# Side-chain edits in a nanobody against a PII-like signaling protein

The target is a PII-like signaling protein from Actinomycetota.

Target sequence: MRLHGHAVRLTAIFGETDTYQHKPLYHEIVRRARKAGLAGASVFRGVEGFGASSAIHTTRLLSLSEDMPIAVVIVDDEQRVRDFLPELDELVTEGLVLLDEVEVIRYAGREQR

Starting nanobody, numbered sequentially along the chain: QWQLVESGGGLVQAGGSLRLSCTASGRISSSYQAGWYRQTAGNEREWVAFILLLGGTRYADSVKGRFTISRDNAKNTVYLQMNSLKPEDTAVYYCARYVKDEEDGLYKRYWGQGTPVTVSS

Co-folded model of the target and the binder:
Amino acid sequence: MRLHGHAVRLTAIFGETDTYQHKPLYHEIVRRARKAGLAGASVFRGVEGFGASSAIHTTRLLSLSEDMPIAVVIVDDEQRVRDFLPELDELVTEGLVLLDEVEVIRYAGREQR
Amino acid sequence: QWQLVESGGGLVQAGGSLRLSCTASGRISSSYQAGWYRQTAGNEREWVAFILLLGGTRYADSVKGRFTISRDNAKNTVYLQMNSLKPEDTAVYYCARYVKDEEDGLYKRYWGQGTPVTVSS
């Protein structure tokens, strides 16, 4: 991968308990991102939040396994990220998908491709 | 098999309008994502507009409020209505269609051949 300089960050935010075909949605997003050859995908688990339903999601009390907010973050060149948007349009039916511009200073890793 | 046929380009004066069309010939899903890109001579191809499977639209900042993407699934056609055209909109415009590939299950982008648009001042 040759990710350096101007790039796009895709962030998808949805519920931890959201699924696709009986599997965690975040897992399916990561699987598709890898299959599409994107530079990487990272999953972040939120500790509290609310979304379009206005329901509050938190681990502060008794329900540690309940529907926490999840963010999946993907950074790649703009064309690759925009080419991936159809996958998210299919998968993230409730939630937030956003893009912003970033400057990649360093990308240190290896991809067997 | 199918192909993308683009039309509607040409020469127009600044302030004018054009409507670009992109028709898929052959078998293609009636519900699909599509986009328009443009390229100036010697430069990068940039996206212009995108329409999602469920009808949501996205636009580049440089064209927001002036361009509108839409589609007619019965005609397998995607449109780009370009209003208030500026000389800076001069480019070759490319239609892109995103169709799910049966082999790997991912959406793949397929390009049209491009349609030139020239906006004179």

All structures and changes in binding described here are computed predictions, not laboratory measurements.

## Y98M

Applied to this binder, Y98M is predicted to be detrimental to binding. In the starting design, which serves as the parent, Y98 of CDR3 hydrogen-bonds to target D83 and rests against both D83 and P86. The mutant cannot be placed reliably on the target, so its contacts are unknown. Methionine has neither the hydroxyl nor the flat ring, and either loss could matter.

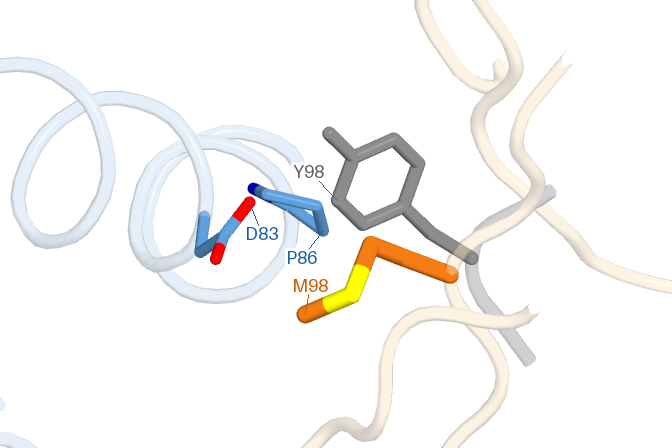
Y98M overlaid on the parent's pose, with the old side chain gray, the new one orange and target D83 and P86 blue. These views use one predicted model apiece and draw its polar contacts as dashes; the text counts only contacts that most of the models share.

## R109S

R109S reads as a probable loss in predicted affinity. The parent's CDR3 arginine lies along target Q79 and D83 and forms a salt bridge with the latter. Serine is short and uncharged, so it presumably cannot reach or pair with this helical patch. No dependable binding mode emerges for the mutant.

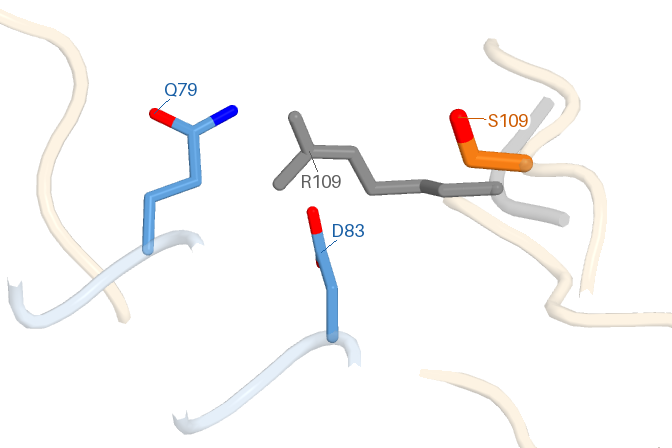
R109S overlaid on the parent's pose, with target Q79 and D83.

## Y107L

With Y107L, modelled binding comes out weaker than for the parent. Binder Y107, in CDR3, covers target P86, E87 and E90 and makes a backbone hydrogen bond to E87. Leucine keeps the position hydrophobic, yet the mutant's placement is uncertain. A branched aliphatic group may be a poor substitute for a flat ring on this surface.

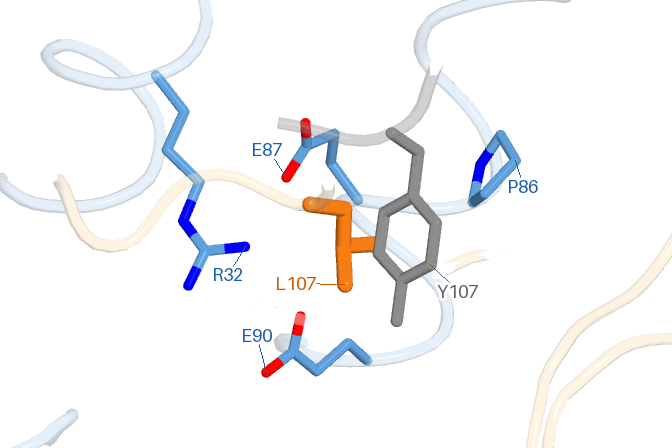
Y107L with target R32, P86, E87 and E90.

## Y107S

In the prediction, the Y107S mutant looks like a step backward. Serine retains a hydroxyl but removes the ring that lies across target P86, E87 and E90, and no well-defined complex results. The backbone hydrogen bond remains chemically possible, which suggests that the side chain's packing matters in its own right.

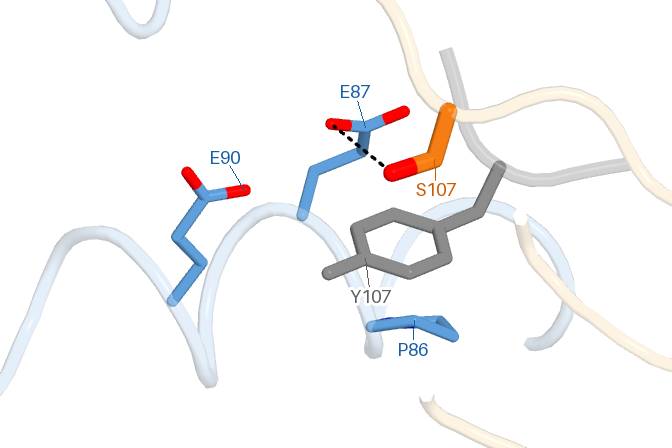
Y107S with target P86, E87 and E90.

## F50V

Predicted binding after F50V is tentatively reduced. F50, in the binder's CDR2, sits against target P86, and aromatic faces are generally good partners for proline rings. The smaller valine may fall short of that proline, although the mutant's geometry is too uncertain to show this.

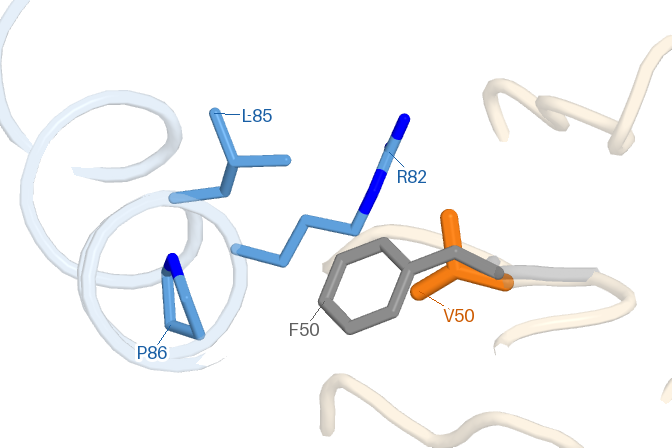
F50V overlaid on the parent's pose, with target R82, L85 and P86.

## Y107K

According to the model, Y107K likely diminishes binding. A lysine in this part of CDR3 could in principle pair with target E87 or E90, but no reliable arrangement supports such a pairing. A flexible, charged chain apparently does not make up for the ring's contact with those glutamates and target P86.

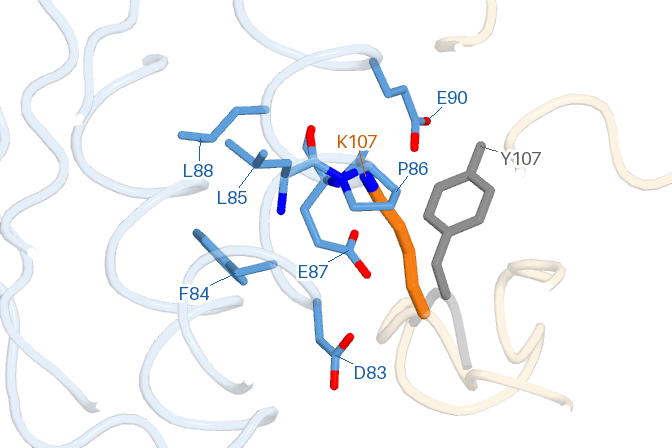
Y107K overlaid on the parent's pose, with target residues including P86, E87 and E90.

## Y107W

In this binder, Y107W is predicted to harm binding. Tryptophan preserves aromatic character where the parent's tyrosine meets target P86, E87 and E90, but the mutant finds no convincing fit. Aromaticity alone seems insufficient, perhaps because the fused rings are too large or differently shaped.

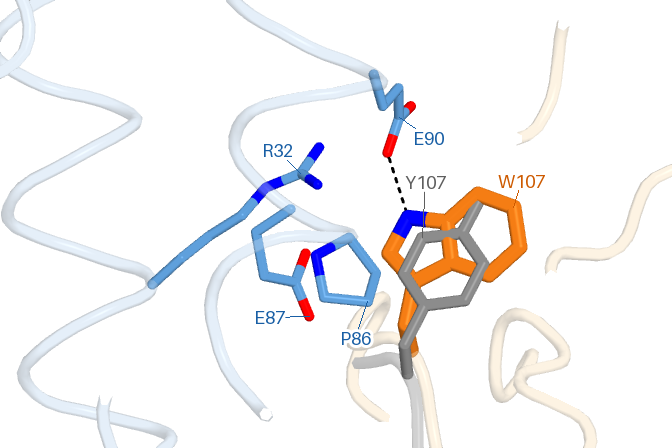
Y107W with target R32, P86, E87 and E90.

## L54S

L54S reads as a probable gain in predicted affinity. The CDR2 leucine only grazes target D89, and the serine does likewise. New hydrogen bonds appear elsewhere, from binder framework residue Y37 to target Q79 and from binder Y107 to target E90.

A small polar group may suit the neighborhood of a carboxylate better than leucine does, but the local contacts do not explain the gain. The L54S mutant becomes the parent.

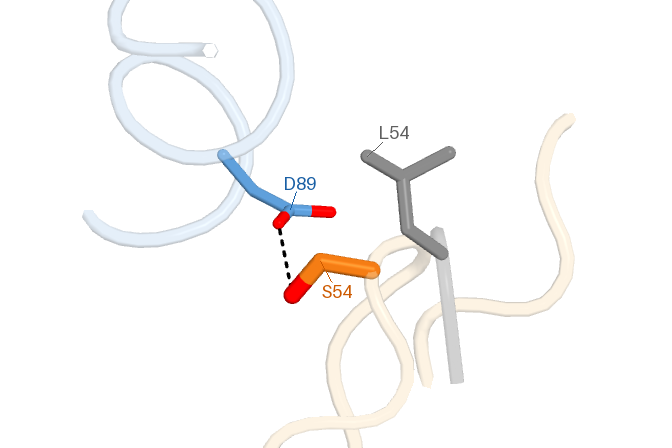
L54S with target D89.

## Y107M

With Y107M, computed binding comes out far weaker than for the parent. Binder Y107 now hydrogen-bonds to target E90 in addition to its packing on P86, E87 and E90. Methionine leaves the complex poorly defined. Like leucine, it offers hydrophobic bulk without the rigid, flat face that this site appears to prefer.

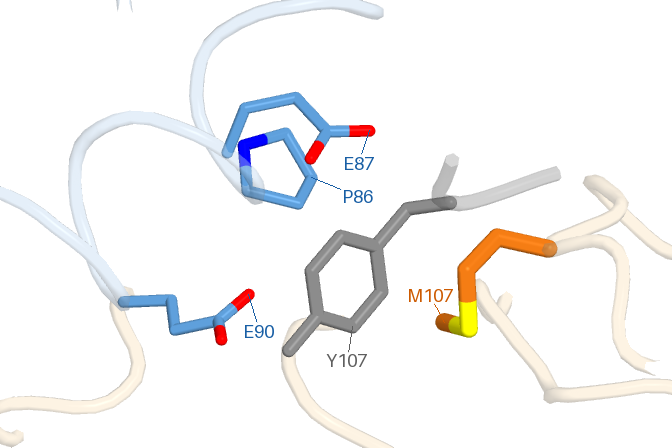
Y107M overlaid on the parent's pose, with target P86, E87 and E90.

## R109L

As modelled, the R109L mutant looks like a large step backward. In this parent, the CDR3 arginine engages the target through its salt bridge with D83. Leucine would present a hydrocarbon to that carboxylate. The mutant has no trustworthy placement, but together with R109S it points to a need for charge, reach or both.

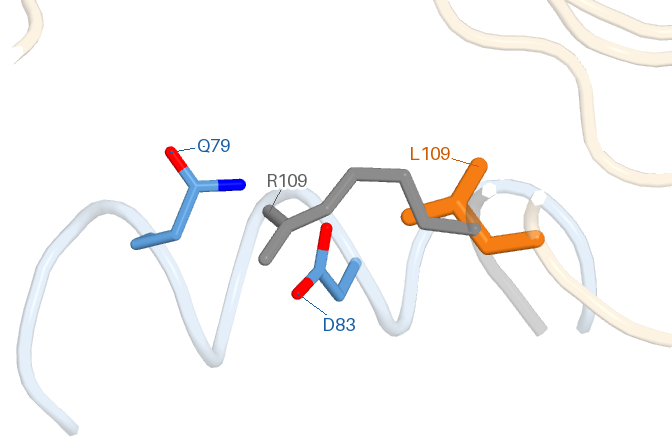
R109L overlaid on the parent's pose, with target Q79 and D83.

## L53A

Predicted binding after L53A is tentatively unchanged. Binder L53, in CDR2, leans on target D89 and makes a backbone hydrogen bond to it. Alanine gives up the packing and keeps the bond, so the leucine side chain seems to contribute little. The parent retains L53.

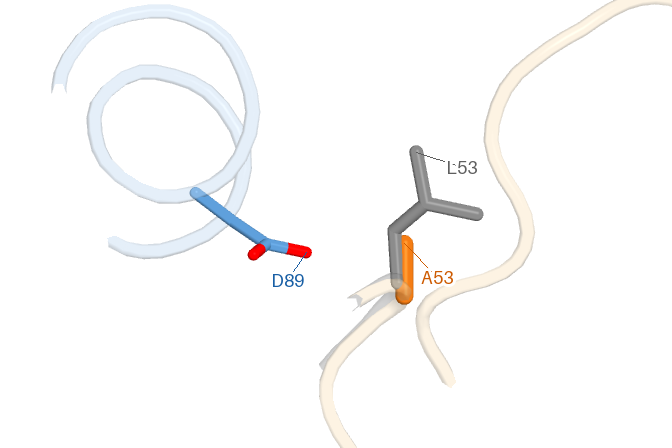
L53A with target D89.

## L53F

The model indicates that L53F likely diminishes binding sharply. Neither the packing nor the backbone hydrogen bond to target D89 can be confirmed, because the mutant's position is unresolved. Since alanine is tolerated, lost leucine contact is an unlikely cause. The bulky ring more plausibly hinders the close approach of CDR2.

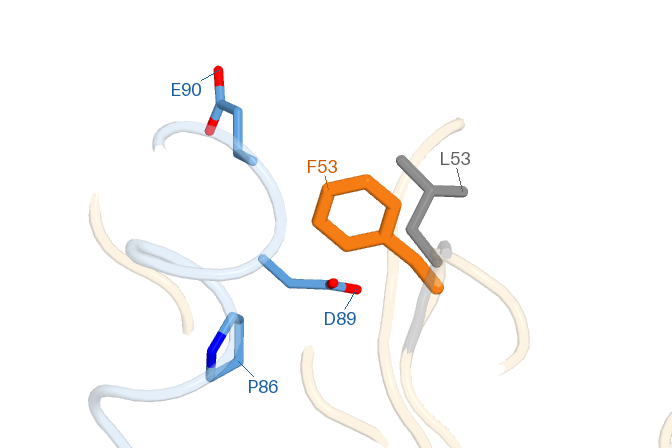
L53F with target P86, D89 and E90.

## R58D

Applied to this binder, R58D is predicted to be beneficial for binding. The CDR2 arginine has no persistent contact with the target, whereas the aspartate forms a salt bridge with target R82.

Although much of this target surface is acidic, R82 is a local positive charge. Reversing the binder's charge nearby probably helps by supplying a partner for it, and may also relieve some repulsion. The edit is carried forward, making L54S/R58D the parent.

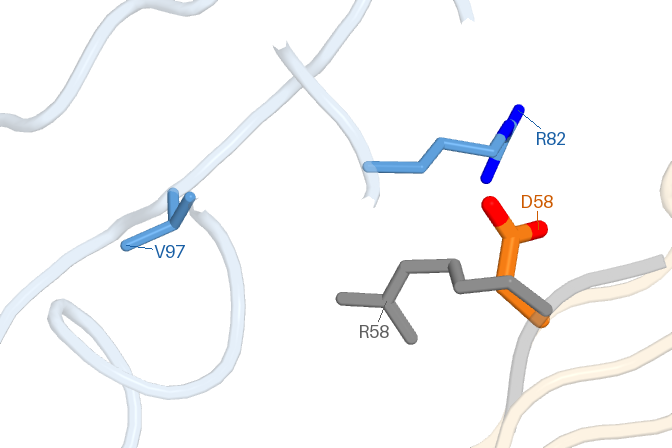
R58D with target R82 and V97.

## L106Q

L106Q probably brings a large loss in predicted affinity. Binder L106, in CDR3, nestles among target R32, K35, A36 and E87. Glutamine still touches K35 and gains a hydrogen bond to the backbone of R32, but loses the remaining packing. Elsewhere, binder R109 no longer lies against target Q79, and binder D61 approaches the like charge of target E101.

The aliphatic stems of charged residues can line a hydrophobic niche. That appears to be the case here, and the new polar bond does not compensate for the lost packing.

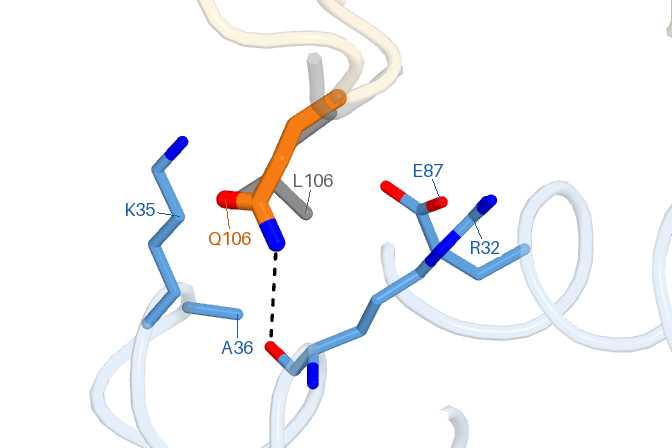
L106Q with target R32, K35, A36 and E87.

## Y107F

With Y107F, modelled binding comes out about equal to the parent's. Phenylalanine preserves the packing on target P86, E87 and E90 and the backbone hydrogen bond to E87, losing only the hydroxyl's bond to E90. Set beside the other substitutions here, this suggests that the six-membered aromatic ring is the important feature and the hydroxyl is dispensable. The parent keeps tyrosine.

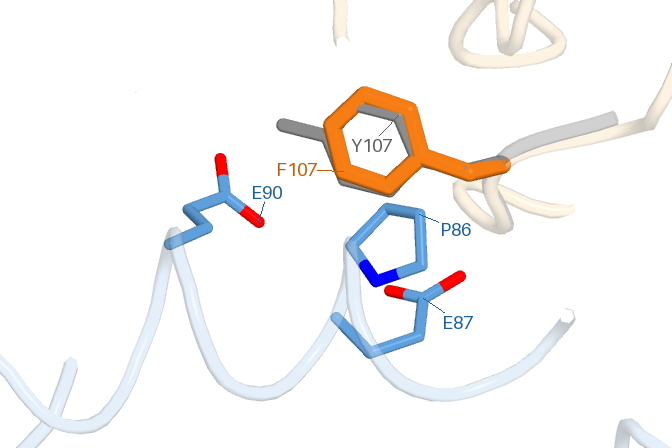
Y107F with target P86, E87 and E90.

## Q33S

In the prediction, the Q33S mutant looks like an improvement. Binder Q33, in CDR1, touches target P86 and hydrogen-bonds to target D89. Serine keeps the proline contact and loses the bond. Meanwhile, binder L52 gains packing against target L85, and framework residue D61 comes near the similarly charged target E101.

The shorter side chain may let neighboring CDR2 settle closer, outweighing the lost bond and any added repulsion. The edit is kept, and Q33S/L54S/R58D becomes the parent.

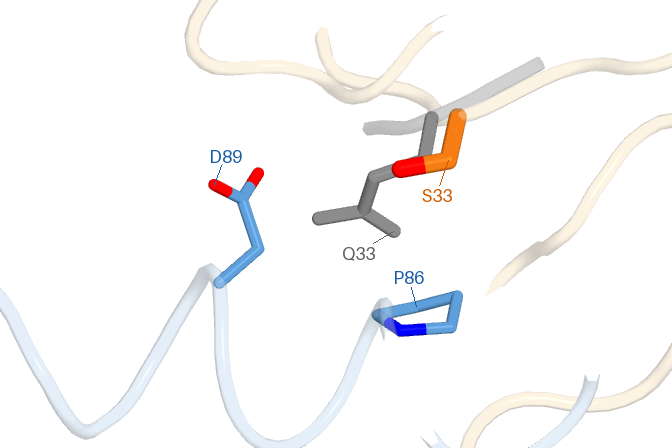
Q33S with target P86 and D89.

## D104Q

Computed binding after D104Q is tentatively unchanged. This CDR3 position makes a backbone hydrogen bond to target K35 with either side chain, and binder R109 picks up packing on target D83 in the mutant. The aspartate's charge seems to matter little, despite the nearby lysine. The edit is not carried forward.

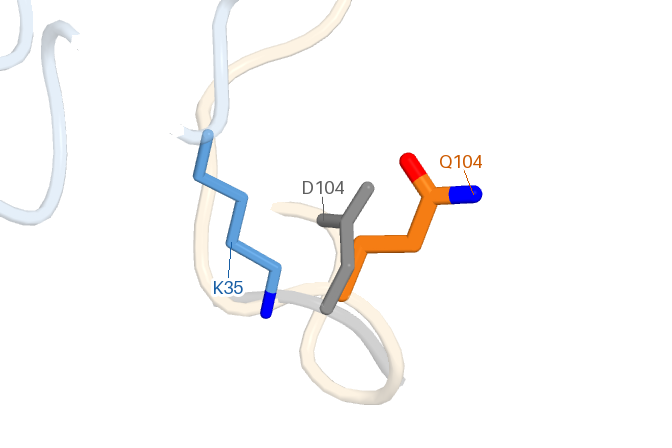
D104Q with target K35.

## K100A

According to the model, K100A likely weakens binding greatly. Binder K100, in CDR3, forms a salt bridge with target E90 while lying close to the positive charge of target R32. Alanine can sustain neither interaction, and the mutant yields no credible complex. The lysine's pairing with E90 is presumably worth more than its repulsion costs.

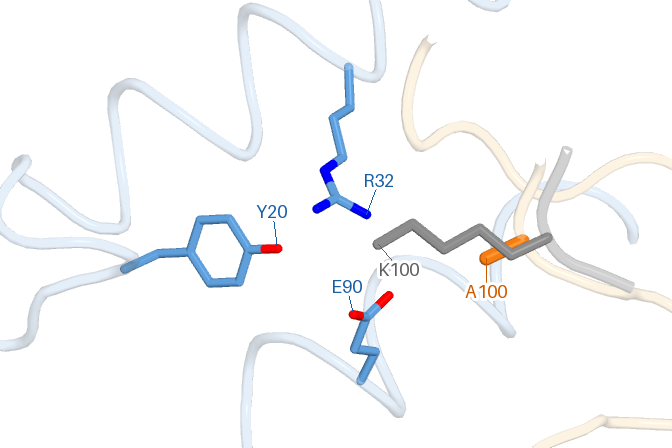
K100A with target Y20, R32 and E90.

## R109T

Applied to this binder, R109T is predicted to be strongly detrimental to binding. The parent's arginine rests on target Q79 and pairs with target D83, while the mutant cannot be positioned with confidence. Threonine, like serine and leucine, is shorter and uncharged, which strengthens the inference that this CDR3 position needs to reach D83 with a positive charge.

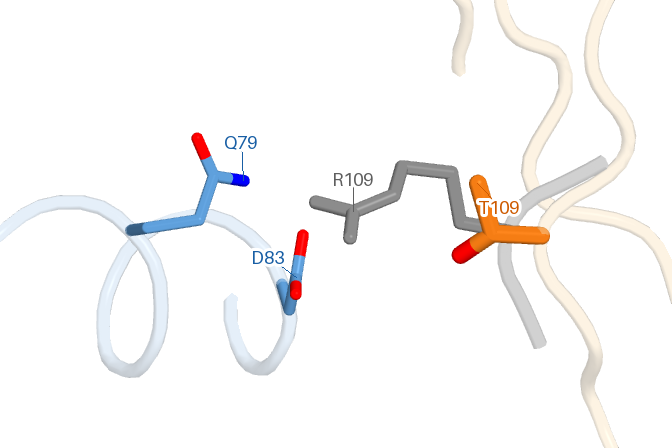
R109T overlaid on the parent's pose, with target Q79 and D83.

## Q33S/L54S/R58D

The highest-ranked design of the series carries Q33S/L54S/R58D. It is predicted to bind far better than the starting nanobody, with moderate confidence in the modelled interface. In this complex, binder S54 hydrogen-bonds to target D89 through both backbone and side chain, and binder F50 touches target L85 as well as P86.

Final sequence: QWQLVESGGGLVQAGGSLRLSCTASGRISSSYSAGWYRQTAGNEREWVAFILLSGGTDYADSVKGRFTISRDNAKNTVYLQMNSLKPEDTAVYYCARYVKDEEDGLYKRYWGQGTPVTVSS

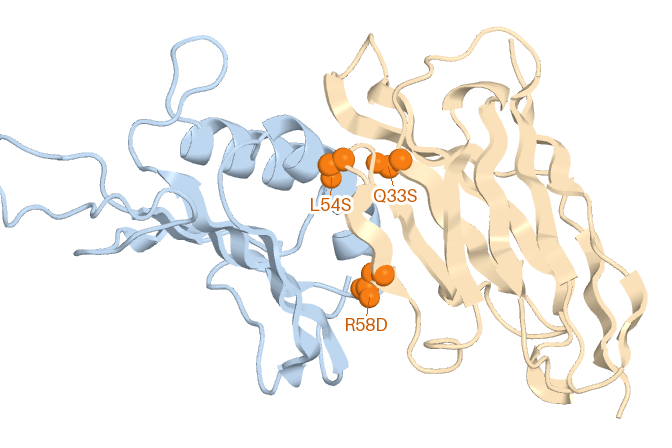
The whole final complex, with the target pale blue, the binder pale orange and the side chains changed by Q33S/L54S/R58D as orange spheres.

## What the target asks of a binder

The predictions favor aromatic rings gathered around the helical surface at target P86, supplied by binder F50, Y98 and Y107. Position 107 accepts tyrosine or phenylalanine, while the small, aliphatic, charged and larger aromatic replacements all fare worse. Binder position 106 favors hydrophobic leucine over glutamine in the niche formed by target R32, K35, A36 and E87.

Around this packing, the predictions favor locally matched charges: binder K100 with target E90, binder R109 with target D83, and binder D58 with target R82. Near target D89 they favor compact side chains, with serine at binder positions 33 and 54 and either leucine or alanine at 53. Binder position 104, which bonds through its backbone, tolerates glutamine as well as aspartate.

The changes to avoid, on these predictions, are removing the rings around target P86, trading binder K100 or R109 for shorter neutral residues, making binder position 106 polar, and adding bulk at binder position 53 or 107.